# Reading a PadR Binder One Swap at a Time

The target is a PadR family transcriptional regulator from Edaphobacter.

Target sequence: MNDIIVLSLLLEGPKHGYRLKQDAAMFAEQQQLHNNTIYPLLKRFLKSGWITQQEANGERGQTRLLYALTPTGKKILVDKVADFSDADVINPHAFRLRVGLFGLLDSPTRERILRLRDDHLAARLDRIHQIAKAHIIEGWSATTMDHVLKEIQLERKWISQLMTQI

Starting binder, a 73-residue minibinder: MKYEDLSPEQKLFKQSNIIFFIILDITSDEFRDYIENNDFSPEELAILQEMLKVQEKIDESFDRKYGRRRRRR

Predicted structure:
Amino acid sequence: MNDIIVLSLLLEGPKHGYRLKQDAAMFAEQQQLHNNTIYPLLKRFLKSGWITQQEANGERGQTRLLYALTPTGKKILVDKVADFSDADVINPHAFRLRVGLFGLLDSPTRERILRLRDDHLAARLDRIHQIAKAHIIEGWSATTMDHVLKEIQLERKWISQLMTQI
Amino acid sequence: MKYEDLSPEQKLFKQSNIIFFIILDITSDEFRDYIENNDFSPEELAILQEMLKVQEKIDESFDRKYGRRRRRR
């Protein structure tokens, strides 16, 4: 997931390393993306030919590193976004990231991702309903279950709307 | 044992474990491992083992309807 986040930030155009780190840090609170994660990742992208690095002079004359996505890097990004694994299907963050990047994918791939996620959510609803029939659920547990059911139903409604747009 | 006959502490214990199946979407196999890898009192084990039996039946029916799923594995 970090590969997709960092590569996708370069779809906007080339970025200095500091700016790229700042933009990626917006995900740090939720994804723990920080210095000892991002720079090894950039080194791997450089070695793989997915990005380029160019030295450039900053406004104050200091050396700054400008990173840009290569055609190979964009192809890899598209492949990674399209690769919706079983682990991605159960992860709401992995799903939302794909939807946000649907502009990179063709309609059959978008449909497959939406159907895989929706099938998972339908199965989750069914299982929660079976658990609720088998147990007395009360108090804060009932309040929590209610919210989980509503979250799932809301996402399924969103998927239904997205299906009309792909 | 009927839920109504449980003490307030036993009810809380049962409720907190039920919500794990809902929030974490854990399988009965994962719950069995949890029970086996931790020290519970005889009273706690009685509650957890009854819950496990119920959840095993749910997951057997669920797997028959949907086939084997990643989260169960």
């Amino acid at each position: 997931m970090n590969d997709i986040i960092v590569l996708s930030l370069l779809l906007e155009g080339p970025k200095h390393g500091y700016r790229l780190k700042q933009d990626a840090a917006m995900f740090a609170e939720q994804q723990q993306l920080h210095n000892n994660t991002i720079y090894p990742l950039l080194k791997r992208f450089l070695k793989s030919g997915w990005i380029t690095q160019q030295e450039a002079n900053g406004e104050r004359g200091q050396t700054r590193l400008l990173y840009a996505l290569t055609p190979t890097g964009k192809k890899i990004l598209v492949d990674k976004v399209a690769d919706f694994s079983d682990a991605d299907v159960i992860n709401p963050h992995a799903f939302r990231l794909r939807v946000g990047l649907f502009g990179l994918l063709d309609s059959p791939t978008r449909e497959r991702i939406l159907r895989l996620r929706d099938d998972h959510l339908a199965a989750r609803l069914d299982r929660i309903h079976q658990i609720a029939k088998a147990h007395i659920i009360e108090g804060w547990s009932a309040t929590t279950m209610d919210h989980v059911l509503k979250e799932i139903q809301l996402e399924r409604k969103w998927i239904s709307q997205l299906m009309t747009q792909i | 044992m009927k839920y109504e006959d449980l003490s307030p502490e036993q009810k809380l214990f049962k409720q907190s474990n039920i919500i794990f199946f809902i929030i974490l979407d854990i399988t009965s196999d994962e719950f069995r491992d949890y029970i086996e890898n931790n020290d519970f009192s005889p009273e706690e084990l009685a509650i957890l083992q009854e819950m496990l039996k119920v959840q095993e039946k749910i997951d057997e029916s669920f797997d028959r309807k949907y086939g084997r799923r990643r989260r169960r594995r």

Both the structures and the binding outcomes below are computer estimates based on predicted interfaces; nothing here has been measured in the lab.

## T27Y

Is T27Y likely to be harmful to binding? Yes, likely very harmful: the candidate is predicted to bind far worse than the starting design, which is the first incumbent. Thr27 sits in a binder loop, where it only grazes the target's Arg127. With tyrosine there, the model no longer settles on a trustworthy pose, so there are no new contacts to read. Tyrosine is much larger than threonine, and this spot may lack room for it. Thr27 stays.

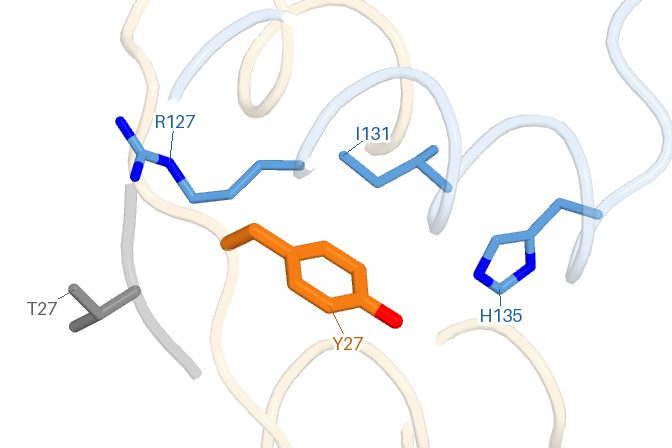
Close-up of T27Y, with the old side chain in gray, the new one in orange and the target's Arg127, Ile131 and His135 in blue. These views use one predicted model apiece and draw its polar contacts as dashes; a bond that most other predictions lack is treated as absent in the text.

## F21G/T27I

After F21G/T27I, is binding to the target going down? Yes, it is predicted to go down by a wide margin. Phe21, in the binder's first helix, lightly touches the target's Arg127 and Ile131, while Thr27 makes slight contact with Arg127. Again the modelled complex has no reliable pose. Glycine removes the whole aromatic side chain and isoleucine makes position 27 greasier, but the two swaps arrive together, so neither can be blamed alone. The incumbent is unchanged.

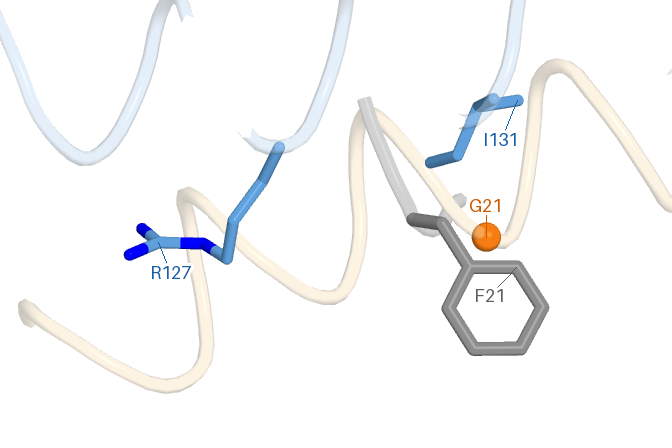
Close-up of F21G beside the target's Arg127 and Ile131.

## Q15K

Does Q15K sacrifice binding strength? Yes, the prediction is a large loss. Gln15 is in the binder's first helix. Its side chain hydrogen-bonds to the backbone of the target's Ile136 and Glu138, and it also packs against Ser141, whose backbone interaction comes from the binder's own backbone. With lysine, no dependable pose emerges. Lysine is longer and positively charged, so it probably cannot stand in for glutamine's neutral amide. Gln15 is kept.

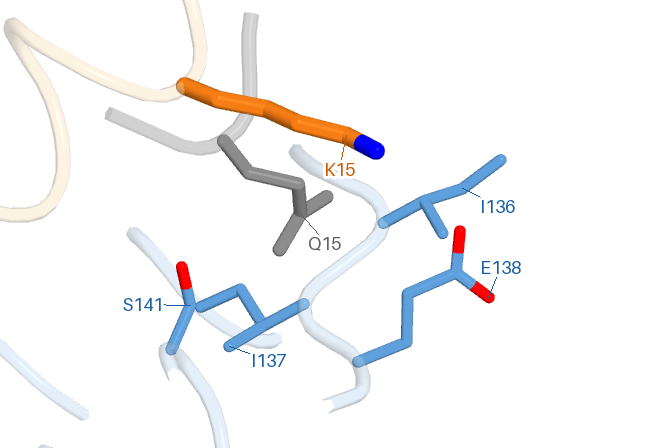
Close-up of Q15K with the target's Ile136, Ile137, Glu138 and Ser141.

## I22V/D25L

Does I22V/D25L undermine what the incumbent already does well against the target? Yes, badly, according to the prediction. In the incumbent, helix-1 residue Ile22 packs among the target's Ile128, Ile131, Met145 and Val148, and its backbone hydrogen-bonds to Arg124. Asp25, in the loop that follows, packs against Arg124 and forms a salt bridge with Arg127. In the candidate both positions lose their lasting contacts, and so do several neighbors. Leucine has no charge to offer an arginine, which may matter here, though the pair doesn't separate the two effects. Neither swap is carried forward.

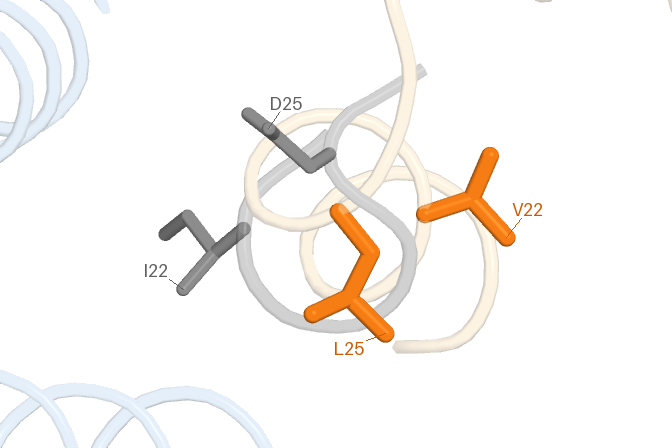
Close-up of I22V/D25L, with the old binder laid onto the new pose and no target residue close enough to be drawn.

## S61E/Y66F

Does S61E/Y66F affect how the binder binds the target? It doesn't appear to; predicted binding is about level. Both residues lie in the binder's third helix. Ser61 only brushes the target's Gln130, and Glu61 holds no steady contact. Tyr66 packs on Ala123 and Asp126 and hydrogen-bonds to Asp126; Phe66 keeps the packing but loses the hydrogen bond, having no hydroxyl. The retained aromatic contact may be enough to hold the level. With no gain, the incumbent stays as it was.

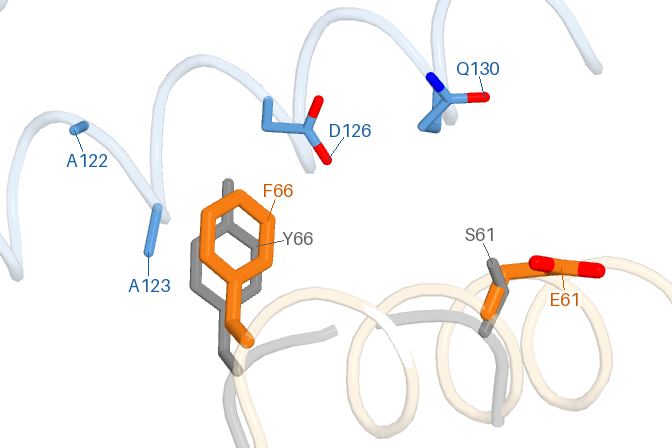
Close-up of Y66F and S61E near the target's Ala122, Ala123, Asp126 and Gln130.

## I22V/I58L

Is I22V/I58L likely to be harmful to binding? No, it is likely neutral. Val22 keeps every contact Ile22 had with the target, including the backbone hydrogen bond to Arg124. Ile58, in the third helix, packs on Gln130 and Ile131; Leu58 does the same and adds Ala134. All these side chains are nonpolar, which probably explains the tolerance. It also hints that I22V wasn't the main trouble when paired with D25L. Neither swap is adopted.

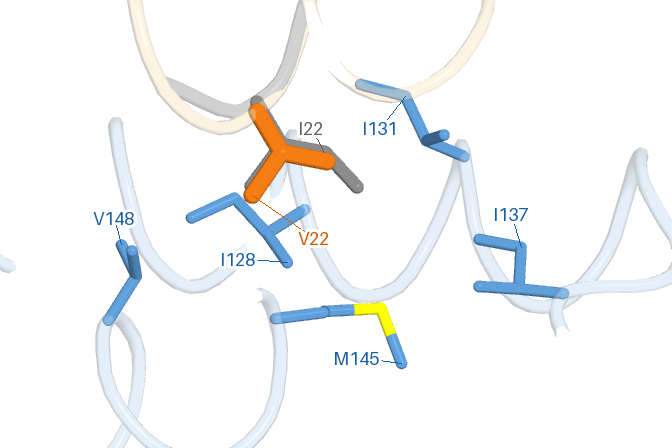
Close-up of I22V with the target's Ile128, Ile131, Ile137, Met145 and Val148.

## F62Y

After F62Y, is binding to the target going down? No, it is predicted to stay level. Phe62, in the third helix, packs against the target's Ala123 and Arg127, and Tyr62 does the same. Both are aromatic, so the added hydroxyl seems to be accommodated. Elsewhere, the binder's Arg70 trades packing on Asp86 for packing on His120, and Ile19 loses Met145. The incumbent keeps Phe62.

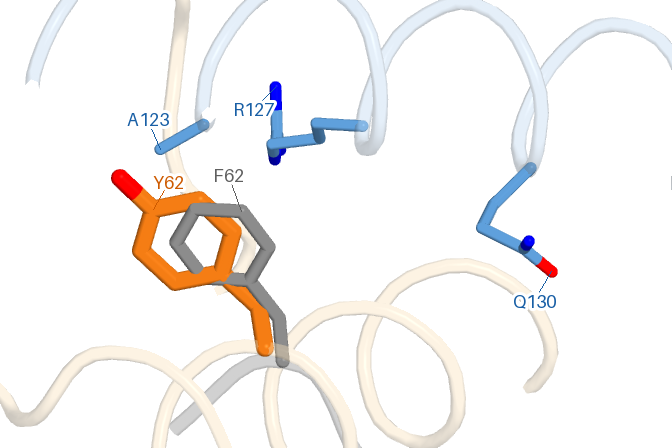
Close-up of F62Y beside the target's Ala123, Arg127 and Gln130.

## Y3R/S28Y

Does Y3R/S28Y sacrifice binding strength? Yes, some strength is predicted to be lost. Tyr3, in a loop near the start of the binder, packs on the target's Ile136 and Glu138 and hydrogen-bonds to Glu138. Arg3 holds no steady contact, even though its charge is opposite to that of Glu138. Ser28, at the second helix, merely touches Arg127, and Tyr28 finds no lasting partner. Losing the aromatic contact at position 3 is a plausible cause, but the swaps aren't tested apart. Both are dropped.

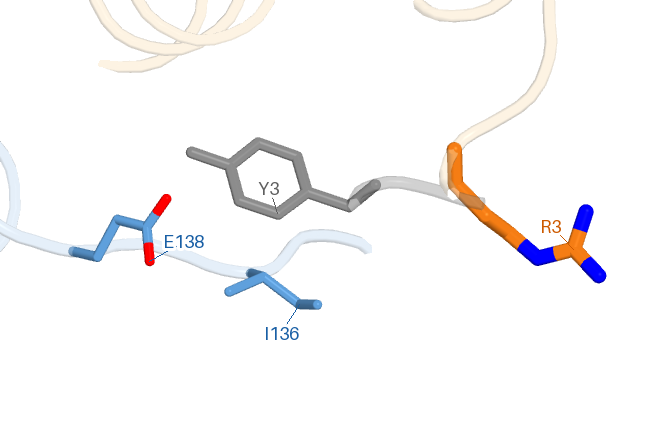
Close-up of Y3R with the target's Ile136 and Glu138.

## V54T

Does V54T undermine what the incumbent already does well against the target? No, it is expected to keep pace. Val54, in the third helix, packs on the target's His135, and Thr54 still does. The two side chains are similar in size, so the extra polarity appears to cost little. Arg70 also picks up packing on Val89 and Ile90, without any predicted overall benefit. Val54 remains.

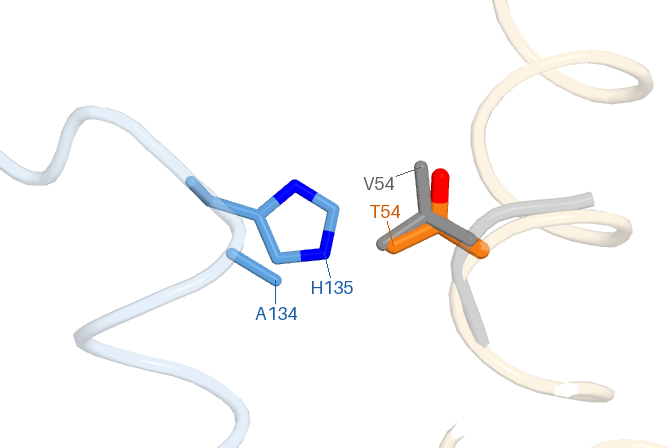
Close-up of V54T near the target's Ala134 and His135.

## I23Y/R71N

Does I23Y/R71N affect how the binder binds the target? It doesn't appear to, by this prediction. Ile23, late in the first helix, packs on the target's Thr144. Tyr23 gives that up, while its backbone hydrogen-bonds to Arg124. Position 71, in the tail, has no steady target contact before or after. Ile19 and Arg70 each lose a packing contact too, so the level result may reflect small losses offset by the new hydrogen bond. The incumbent is still the starting design.

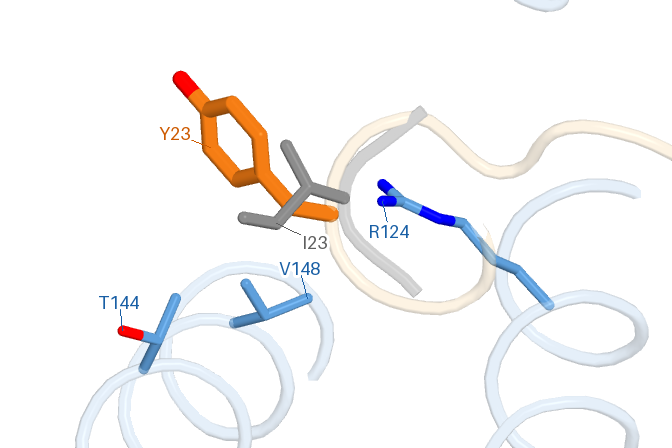
Close-up of I23Y with the target's Arg124, Thr144 and Val148.

## R70W

Is R70W likely to be harmful to binding? No, it is likely beneficial. Arg70, in the binder's tail, packs on the target's Asp86 and forms a salt bridge with it. Trp70 packs on Arg127 instead, while the neighboring Arg69 and Arg72 both form salt bridges with Asp86. A plausible reading is that the tail gains a broad aromatic contact without giving up its charge pairing. R70W is carried forward, and the incumbent now has Trp70.

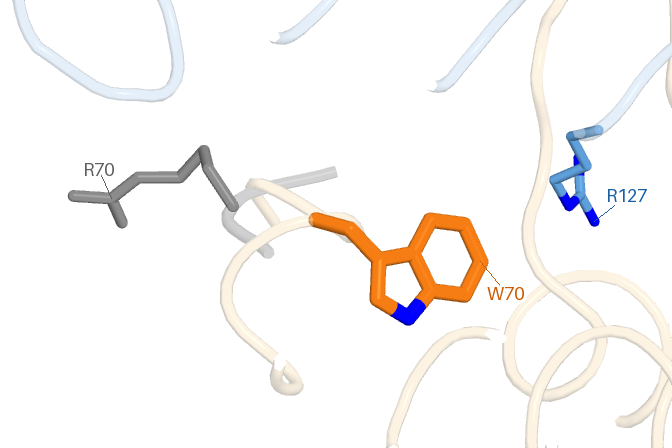
Close-up of R70W beside the target's Arg127, with the old binder laid onto the new pose.

## Q15L/D25Q

After Q15L/D25Q, is binding to the target going down? Yes, the model expects a steep drop. In the incumbent, Gln15 hydrogen-bonds to the backbone of Ile136 and Glu138 and now to Ser141 as well; Leu15 has no steady target contact. Asp25 loses its salt bridge with Arg127, leaving Gln25 with a faint touch on Arg124. The whole pose shifts, and Tyr3 loses its contacts with Ile136 and Glu138. Leucine can't hydrogen-bond through its side chain and glutamine carries no charge, so either swap could contribute. Both are rejected.

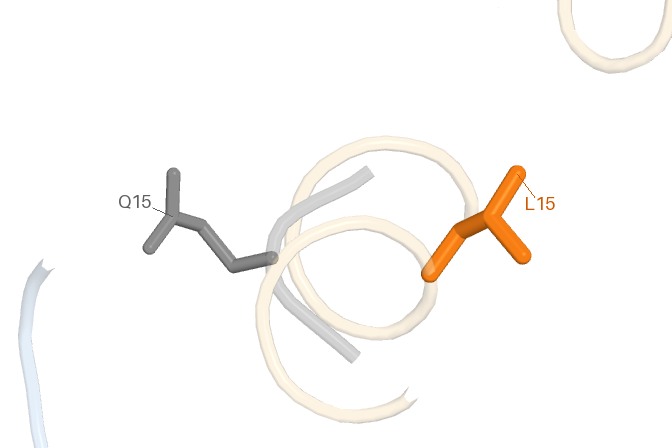
Close-up of Q15L, with the old binder laid onto the new pose and no target residue close enough to be drawn.

## Q15K, with Trp70 in place

Does Q15K sacrifice binding strength on the new incumbent? Yes, again heavily, by prediction. This time there is a pose to inspect, and Lys15 has no steady contact with the target. The hydrogen bonds to Ile136, Glu138 and Ser141 all disappear. Tyr3 also loses its packing on Glu138, and Ile19 its packing on Ser141 and Thr144. As before, a charged lysine seems a poor replacement for glutamine's amide. Gln15 stays.

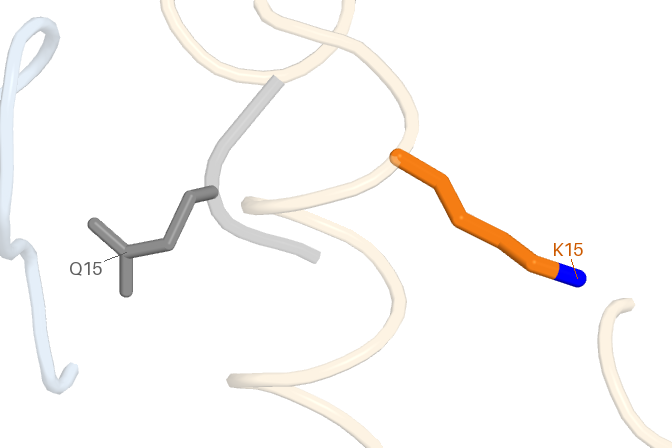
Close-up of Q15K in the Trp70 background, with the old binder laid onto the new pose and no target residue close enough to be drawn.

## R69Q

Does R69Q undermine what the incumbent already does well against the target? No, it is predicted to keep pace. Arg69, in the tail, packs on the target's Asp86 and forms a salt bridge with it; uncharged Gln69 makes no steady contact. Arg72 also pairs with Asp86 in the incumbent, and that backup may be why the loss is tolerated. Arg69 is retained.

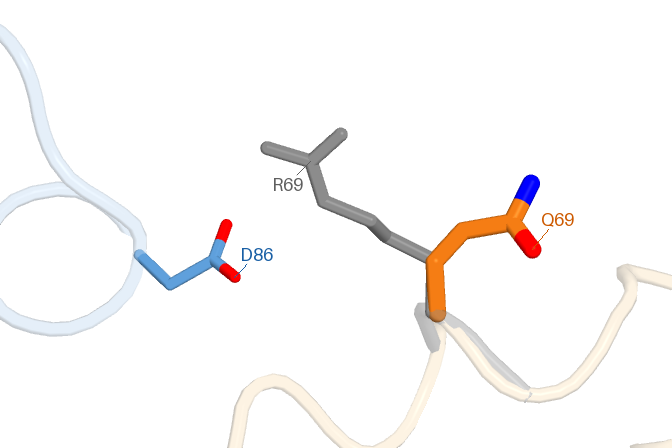
Close-up of R69Q beside the target's Asp86.

## F21L

Does F21L affect how the binder binds the target? It doesn't appear to; the prediction is level. Phe21 lightly touches Arg127 and Ile131, and Leu21 keeps only the touch on Arg127. Leucine is still a sizeable nonpolar side chain, which may suffice at such a lightly used position. Nearby changes are mixed: Gln15 gains packing on Glu138, while Gln55 loses its hydrogen bond to His135. Phe21 stays.

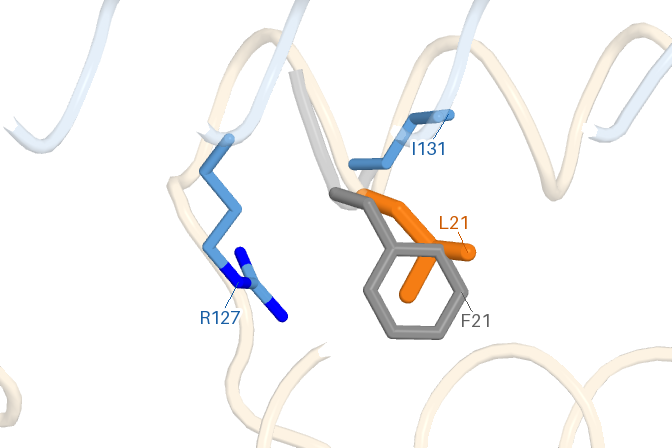
Close-up of F21L with the target's Arg127 and Ile131.

## I58P/F62I

Is I58P/F62I likely to be harmful to binding? Yes, likely very harmful. In the incumbent, Ile58 packs on Gln130 and Ile131, and Phe62 on Asp126, Arg127 and Gln130. Neither replacement keeps a steady contact, and the pose shifts. Proline tends to disrupt helices, and position 58 is in one, so it is a reasonable suspect, though F62I also removes an aromatic ring. Neither swap is kept.

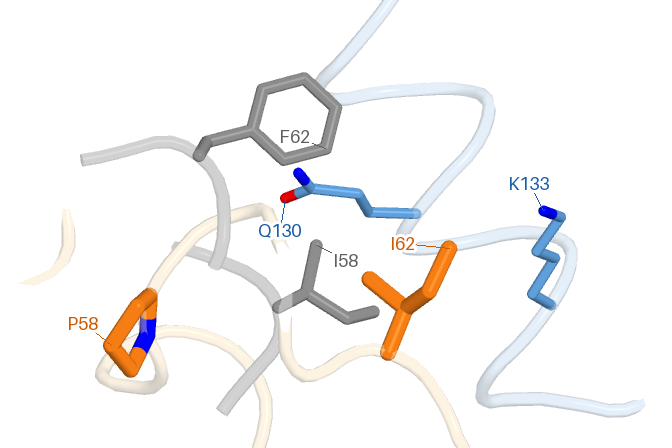
Close-up of F62I and I58P near the target's Gln130 and Lys133, with the old binder laid onto the new pose.

## K14Y/V54I

After K14Y/V54I, is binding to the target going down? No, it is predicted to go up instead. Lys14, in the first helix, barely reaches the target's His135; Tyr14 packs on it and hydrogen-bonds to it. Ile54 packs on His135 just as Val54 did. Tyrosine's aromatic ring and hydroxyl suit those new contacts, but the pair leaves open how much each swap contributes. Both are carried forward alongside Trp70.

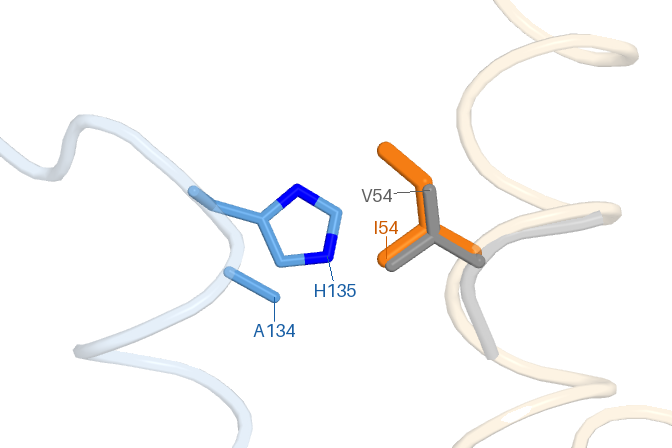
Close-up of V54I with the target's Ala134 and His135.

## The best design and what this target wants

The overall best candidate is the starting design plus R70W, K14Y and V54I, predicted to bind better than the start.

Final binder: MKYEDLSPEQKLFYQSNIIFFIILDITSDEFRDYIENNDFSPEELAILQEMLKIQEKIDESFDRKYGRRWRRR

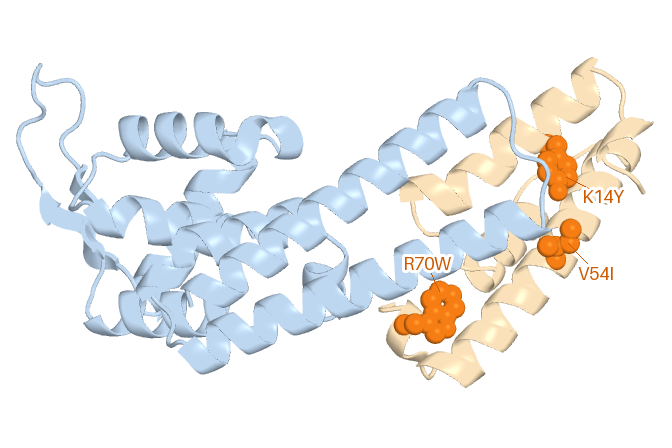
The whole final complex, with the target in pale blue, the binder in pale orange and the side chains that differ from the start as orange spheres.

The predictions favor a neutral, hydrogen-bonding glutamine at position 15, facing the target's Ile136, Glu138 and Ser141. Lysine fails there twice on its own, and leucine fails alongside D25Q. They also favor an acid at position 25 near Arg124 and Arg127, though both replacements were tested only in pairs.

Positions 22 and 58 want nonpolar side chains against Ile128 and Ile131, with some freedom of shape; proline at 58 looks risky. Position 62 accepts either Phe or Tyr. Position 3 seems to prefer tyrosine to arginine, with the doubt that S28Y came along.

Around His135, an aromatic at 14 and a small or medium side chain at 54 fit the modelled contacts. In the tail, tryptophan at 70 works beside arginines that can reach Asp86, and Arg69 itself looks replaceable. Finally, avoid tyrosine at position 27: a residue that touches little can still be costly to enlarge.